The target was ATP synthase subunit delta from Bacillaceae.

Target sequence: MSKANVAKRYAEALFQIGKEKETLDHLEPELLTVKEVFESNDAFLKYLQHPQVELEKKKQLLRTAFDGFSSDVLNTLSLLVDRHNQAIVPEVIEHFITLKNELQKVAVATVYTVRELTEEEQVSLKKVFVQRLEVKEVKINQVIDSTVLGGVRIKIGNTVYDGTLKGKLDRLERQIVTAN

Starting nanobody binder, numbered sequentially along the chain: QVQLVESGGGSVQAGGSLRLSCAASGRTSSILSMAWFRQAPGKERENVAVIFWKVKFTYYAESVKGRFTISRDNAKNTVYLQMNSLKPEDTAVYYCAAKERRKSYGDPPLKYKYWGQGTQVTVSS

Predicted starting complex, target first:
Amino acid sequence: MSKANVAKRYAEALFQIGKEKETLDHLEPELLTVKEVFESNDAFLKYLQHPQVELEKKKQLLRTAFDGFSSDVLNTLSLLVDRHNQAIVPEVIEHFITLKNELQKVAVATVYTVRELTEEEQVSLKKVFVQRLEVKEVKINQVIDSTVLGGVRIKIGNTVYDGTLKGKLDRLERQIVTAN
Amino acid sequence: QVQLVESGGGSVQAGGSLRLSCAASGRTSSILSMAWFRQAPGKERENVAVIFWKVKFTYYAESVKGRFTISRDNAKNTVYLQMNSLKPEDTAVYYCAAKERRKSYGDPPLKYKYWGQGTQVTVSS
Repeated sequence: MSKANVAKRYAEALFQIGKEKETLDHLEPELLTVKEVFESNDAFLKYLQHPQVELEKKKQLLRTAFDGFSSDVLNTLSLLVDRHNQAIVPEVIEHFITLKNELQKVAVATVYTVRELTEEEQVSLKKVFVQRLEVKEVKINQVIDSTVLGGVRIKIGNTVYDGTLKGKLDRLERQIVTAN
Repeated sequence: QVQLVESGGGSVQAGGSLRLSCAASGRTSSILSMAWFRQAPGKERENVAVIFWKVKFTYYAESVKGRFTISRDNAKNTVYLQMNSLKPEDTAVYYCAAKERRKSYGDPPLKYKYWGQGTQVTVSS
């Protein structure tokens, strides 16, 4: 079984627990914090992977580092350590958030530009895509990409929009207005 | 907006100690982690230590492990760097930096977004 499929299974299990307990909104900020700790440097992961460190000491590190976090988060991390899958923790968290967004009708727009979008540009883009995609919310993930000179690329799911930001917004806005 | 103000720099003889402070103000509830960086003349800026705001985890560069301790005062939104057994190699401008917590999947990738002005530490032999 691939690491991606293993990550999906852990994410699905945690997601079902969060749905049943109505804790999804509580779990997400904790999981994002966990992701950042794992991604901030390799010392944390190296300790968890070290063959000479006893399993219980690895679990104690998790309980100490994330003291006060939900038991569902801590238990998921402990299971991943038990199975020697601590390296996929960031991917598990990404899949969990994808599942949560799908349930809550949130779309993620990845925007590739040479500069950050202004607040006004972000508001306009969100408004257009909320109506076009019939979702409750659009979250913008900005990626600075020097190869997108003066233009913009917007990816939502498998659909890609290229061109100037103003041109894309104008075309999408006209499509929405005429549908009314 | 987060503002960071460093203090506590100065000159000390080798083997001595200094304590740096970094006071954070503004929207500090959004802080995920704070770090100390240093830059010696002609060298690249390097991460010295990291402390997370809501997680009991700290990180130290290998060159300072056992000599430097990062800590925080929850009530004052202040991070400290206790520097013991100082060496001439520790001479640098020390900068405090902060990362914001990611609010959801769609937020931008995290970078050290806020930086202080720096404080000089000089260790003489």

All structures and binding effects described here were computed rather than measured, and however plausible, they remain predictions.

## Valine 55

Our model suggested that mutating valine 55 to methionine hindered recognition of the target. In the binder's CDR2 loop, Val55 had nestled against the target's Val37, Ala65, Phe66 and Phe69. Methionine yielded no reliable binding arrangement, perhaps because this hydrophobic patch could not accommodate a longer side chain.

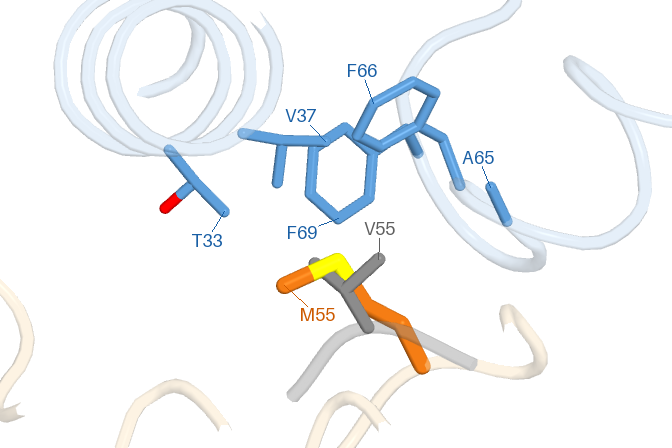
Valine 55 to methionine, with the old side chain gray, the new one orange, and target residues including Val37, Ala65 and Phe66 blue. Only one of the repeated predictions is pictured each time, with dashes for its possible hydrogen bonds; the text counts only contacts that most of the models share.

## Tyrosine 105

In the tyrosine 105 to aspartate variant, the binder's predicted hold on the target was essentially unchanged. Both residues at this CDR3 position rested on the target's Ile97, suggesting that the aromatic ring was dispensable. The starting design remained the running best.

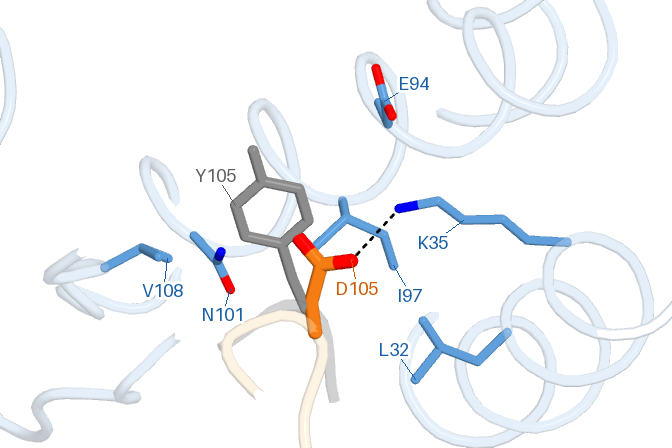
Tyrosine 105 to aspartate, near target Glu94 and Ile97.

## Phenylalanine 57

Phenylalanine 57 to tyrosine was likely beneficial for binding, relative to the running best. The CDR2 ring still lay against the target's Phe44, and its new hydroxyl allowed a hydrogen bond to that residue's backbone, plausibly adding a polar anchor without sacrificing packing. This variant became the running best.

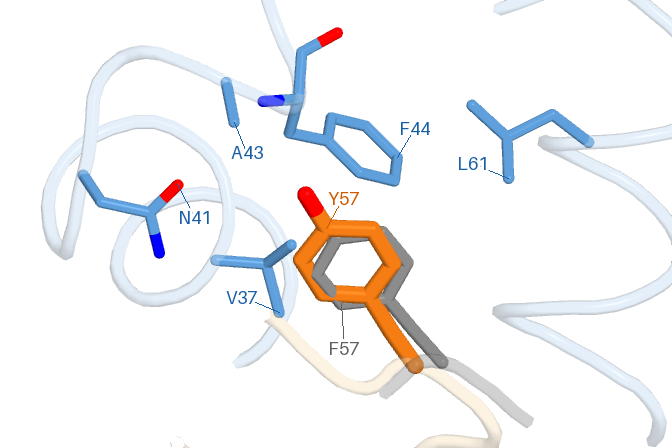
Phenylalanine 57 to tyrosine, near target Asn41, Phe44 and Leu61.

## Phenylalanine 52

Phenylalanine 52 to tyrosine strengthened the predicted interaction. This CDR2 residue kept its contact with the target's Val37 and gained a hydrogen bond to Asn41, apparently suiting a site where nonpolar and polar surfaces met. The binder's Tyr57 also settled against Asn41, while its Tyr59 withdrew. The mutation was carried forward alongside Tyr57.

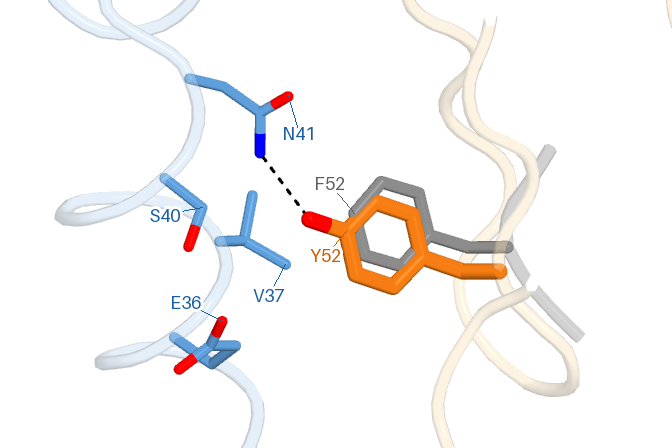
Phenylalanine 52 to tyrosine, near target Val37 and Asn41.

## Serine 104

According to the model, serine 104 to asparagine impaired recognition of the target. In CDR3, Ser104 had sat against Val108 and Lys139 on the target's strands, whereas asparagine only grazed them and Asn141. The larger amide may have fitted poorly, and the mutation was dropped.

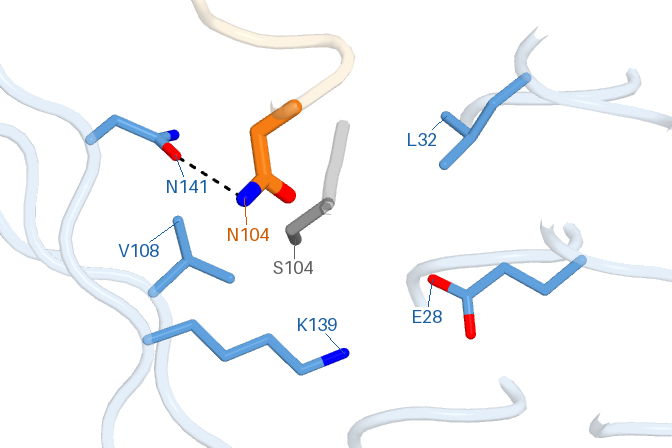
Serine 104 to asparagine, near target Val108, Lys139 and Asn141.

## Glycine 106

With glycine 106 mutated to aspartate, the binder's computed hold stayed about the same. Both residues made only glancing contact with the target near Asn141. The backbone hydrogen bond from the binder's Tyr105 to Asn141 disappeared at no evident cost, and glycine was retained.

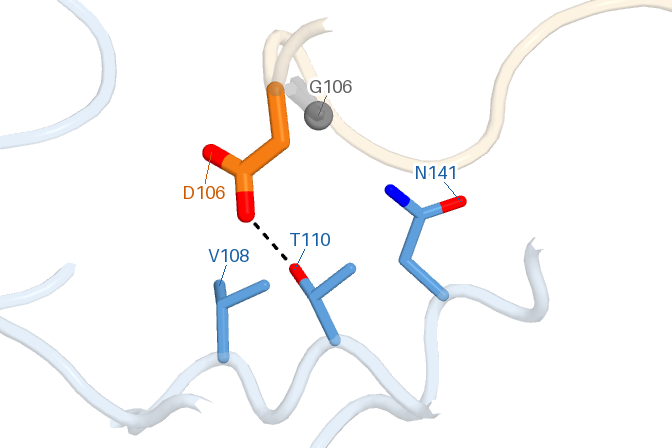
Glycine 106 to aspartate, near target Val108, Thr110 and Asn141.

## Proline 108

Proline 108 to arginine was probably neutral for binding. Arginine leaned on the target's Val143 as the CDR3 proline had, perhaps through the aliphatic part of its side chain, and its charge found no partner. The running best stood.

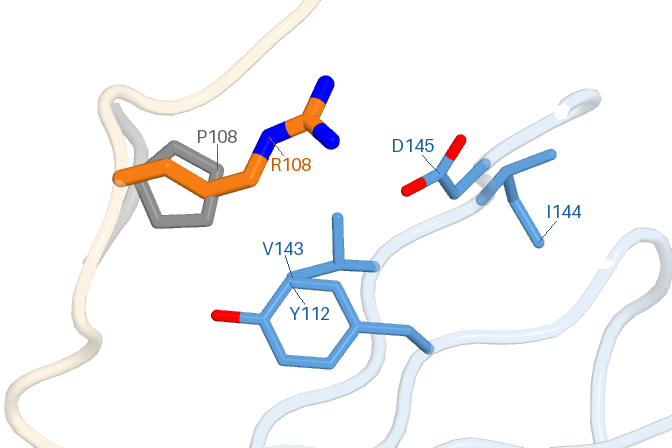
Proline 108 to arginine, near target Val143 and Asp145.

## Tyrosine 57

Reverting tyrosine 57 to phenylalanine weakened the modelled interaction. The ring still touched the target's Asn41 and Phe44, but the binder shifted, losing contacts that included the salt bridge from its Asp107 to the target's Lys155. Tyrosine's earlier hydrogen bond to Phe44 had not persisted in the running best, so the hydroxyl may have helped more generally to seat the loop.

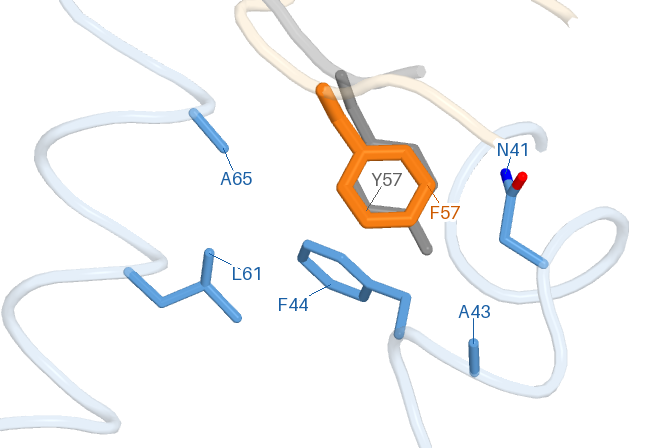
Tyrosine 57 to phenylalanine, near target Asn41, Phe44 and Leu61.

## Tyrosine 57 again

Our model suggested that tyrosine 57 to glutamine severely hindered recognition. Where tyrosine had rested on the target's Asn41 and Phe44, glutamine gave no dependable complex. Polarity alone seemed unable to replace the broad aromatic face, and Tyr57 stayed.

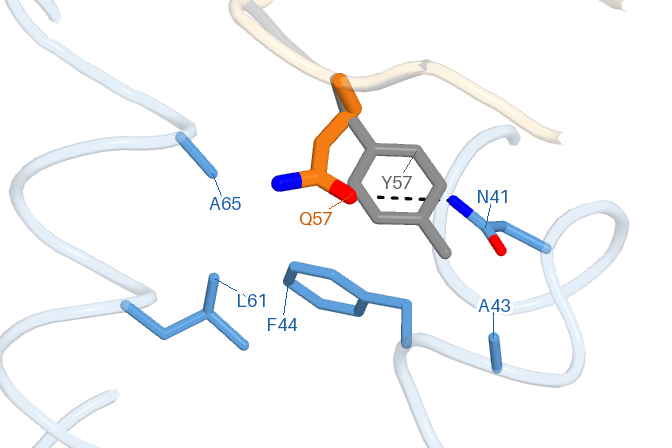
Tyrosine 57 to glutamine, near target Asn41, Phe44 and Leu61.

## Serine 104 and leucine 110

In the variant combining serine 104 to asparagine with leucine 110 to proline, the predicted hold was weaker. Proline preserved leucine's contact with the target's Glu36, while asparagine left Val108 and Lys139 for Asn141. Asparagine had been unfavorable alone and could account for the result, leaving proline's effect unresolved. Neither was kept.

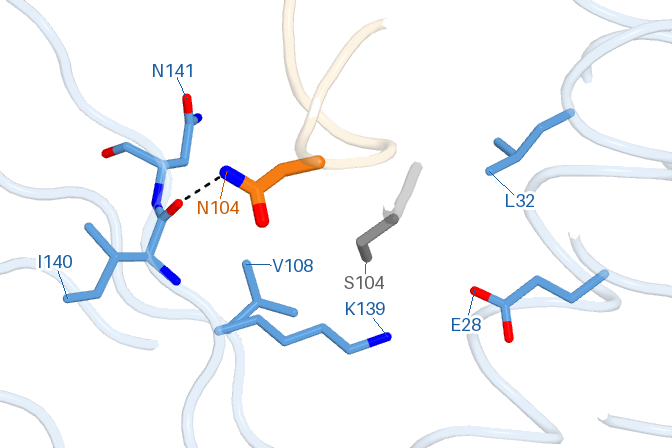
Serine 104 to asparagine, near target Val108, Lys139 and Asn141.

## Lysine 56

Lysine 56 to phenylalanine was likely detrimental to binding, relative to the running best. The CDR2 backbone still formed its hydrogen bond with the target's Ala65, but the uncharged ring could not reproduce lysine's salt bridge to Asp67. Losing that charge pair was the most plausible cause, and lysine was retained.

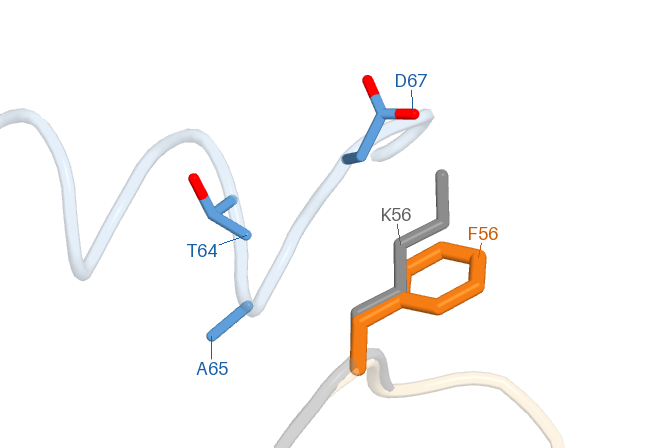
Lysine 56 to phenylalanine, near target Ala65 and Asp67.

## Methionine 34 and serine 104

Together, methionine 34 to valine and serine 104 to asparagine weakened the computed interaction. Neither residue at position 34, in CDR1, consistently touched the target. Asparagine again gave up serine's packing, merely brushing the target's Ile140 and Asn141. Valine's own effect could not be separated, and both mutations were discarded.

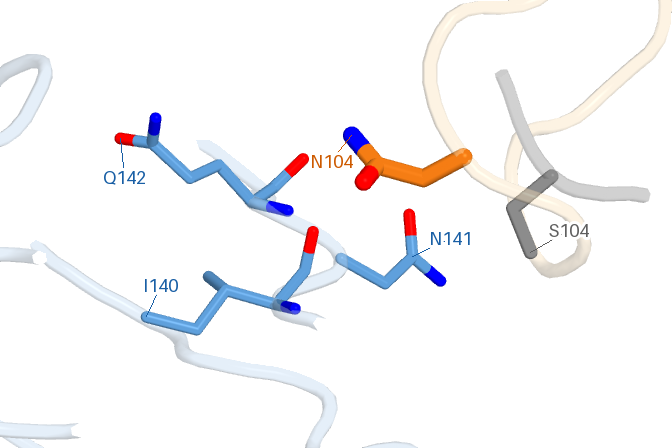
Serine 104 to asparagine, with the old binder overlaid on the new pose, near target Ile140 and Asn141.

## Tyrosine 105 again

The model indicated that tyrosine 105 to tryptophan had little effect on recognition. The larger ring reached the target's Glu94 as well as Ile97, but the backbone hydrogen bond to Asn141 was lost. As with aspartate, side-chain size seemed to matter little, and the running best stood.

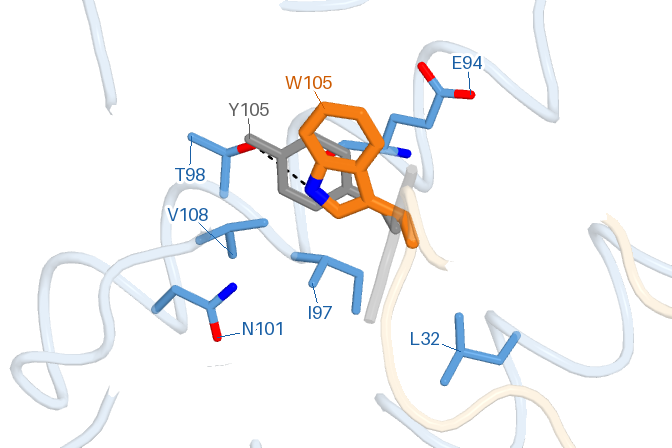
Tyrosine 105 to tryptophan, near target Glu94 and Ile97.

## Glycine 106 again

In the glycine 106 to leucine variant, the binder's hold was predicted to be weaker. Glycine had skimmed the target's Lys35 and Asn141, whereas leucine found no lasting contact. Since aspartate had been tolerated, hydrophobic bulk with nothing to bury against may have been the difficulty. Glycine stayed.

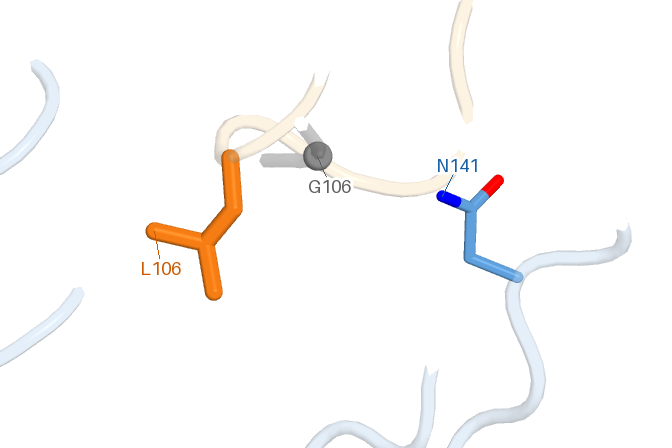
Glycine 106 to leucine, near target Asn141.

## A further mutation at glycine 106

Glycine 106 to serine was likely neutral for binding and was not adopted. Like leucine, serine made no persistent target contact, and in both variants the binder's Ser104 left the target's Lys139. Contacts therefore did not explain their different outcomes, although a small polar residue may better suit an exposed position.

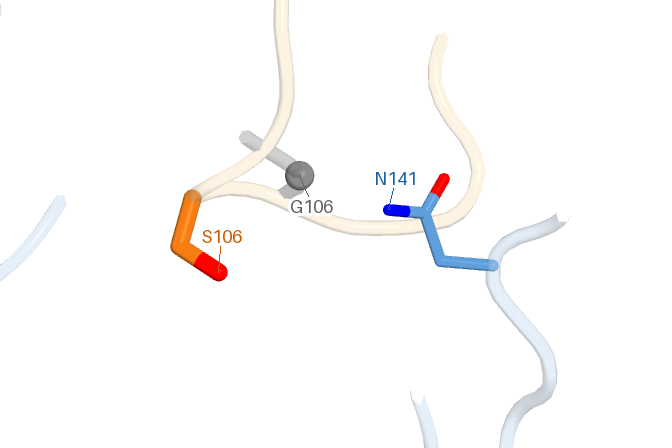
Glycine 106 to serine, near target Asn141.

## Tyrosine 52 and serine 104

Combining tyrosine 52 to isoleucine with serine 104 to arginine greatly weakened the predicted interaction. No credible complex emerged, and the running best stood. Isoleucine removed the ring and hydroxyl that had engaged the target's Val37 and Asn41, while arginine introduced bulk and positive charge where serine had adjoined Lys139. Either could have been responsible.

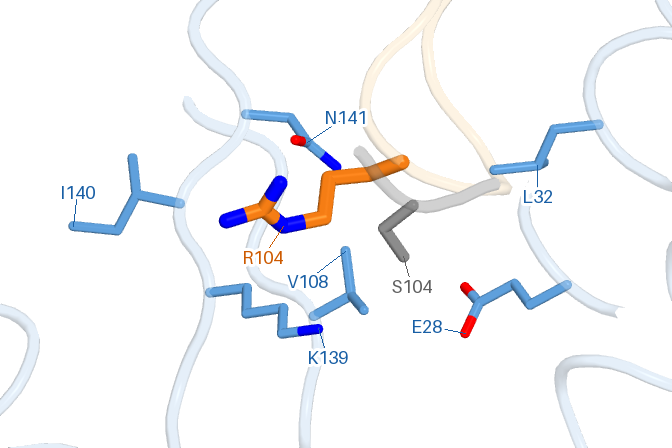
Serine 104 to arginine, near target Val108, Lys139 and Asn141.

## Tryptophan 53 and tyrosine 105

Our model suggested that tryptophan 53 to serine, together with tyrosine 105 to threonine, enhanced recognition, and both were carried forward. Neither residue at CDR2 position 53 steadily contacted the target. Threonine kept the packing on the target's Ile97 and the backbone hydrogen bond to Asn141, and also touched Glu94. However, tryptophan at 105 had reached Glu94 without benefit, so the contacts did not clearly explain the gain, and neither mutation could be credited alone.

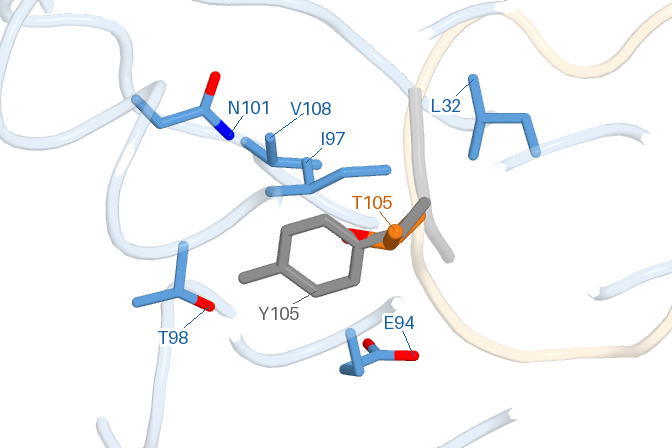
Tyrosine 105 to threonine, near target Glu94 and Ile97.

## The design and its target

The best design overall carried Tyr52, Ser53, Tyr57 and Thr105. It was predicted to bind far better than the starting nanobody, through a confidently modelled interface.

Final sequence: QVQLVESGGGSVQAGGSLRLSCAASGRTSSILSMAWFRQAPGKERENVAVIYSKVKYTYYAESVKGRFTISRDNAKNTVYLQMNSLKPEDTAVYYCAAKERRKSTGDPPLKYKYWGQGTQVTVSS

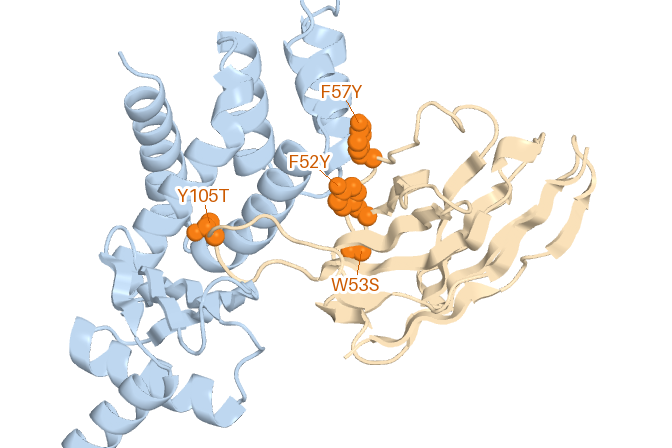
The final complex, with the target pale blue, the binder pale orange and the mutated side chains as orange spheres.

The predictions favored an interface anchored by CDR2. They preferred hydroxyl-bearing rings at binder positions 52 and 57, against the target's Val37, Asn41 and Phe44; compact valine at 55, against Val37, Ala65 and Phe66; and positively charged lysine at 56, opposite Asp67.

In CDR3, they favored small serine at 104, beside the target's Val108, while 105 and 108 tolerated varied side chains against Ile97 and Val143, respectively. Threonine at 105 was favored in combination with serine at 53. The binder's Lys99 formed a salt bridge with the target's Glu36, although its importance was untested. The changes the predictions argued against were methionine at 55, loss of the charge at 56, loss of the ring or hydroxyl at 57, a larger residue such as asparagine at 104, and hydrophobic bulk at 106.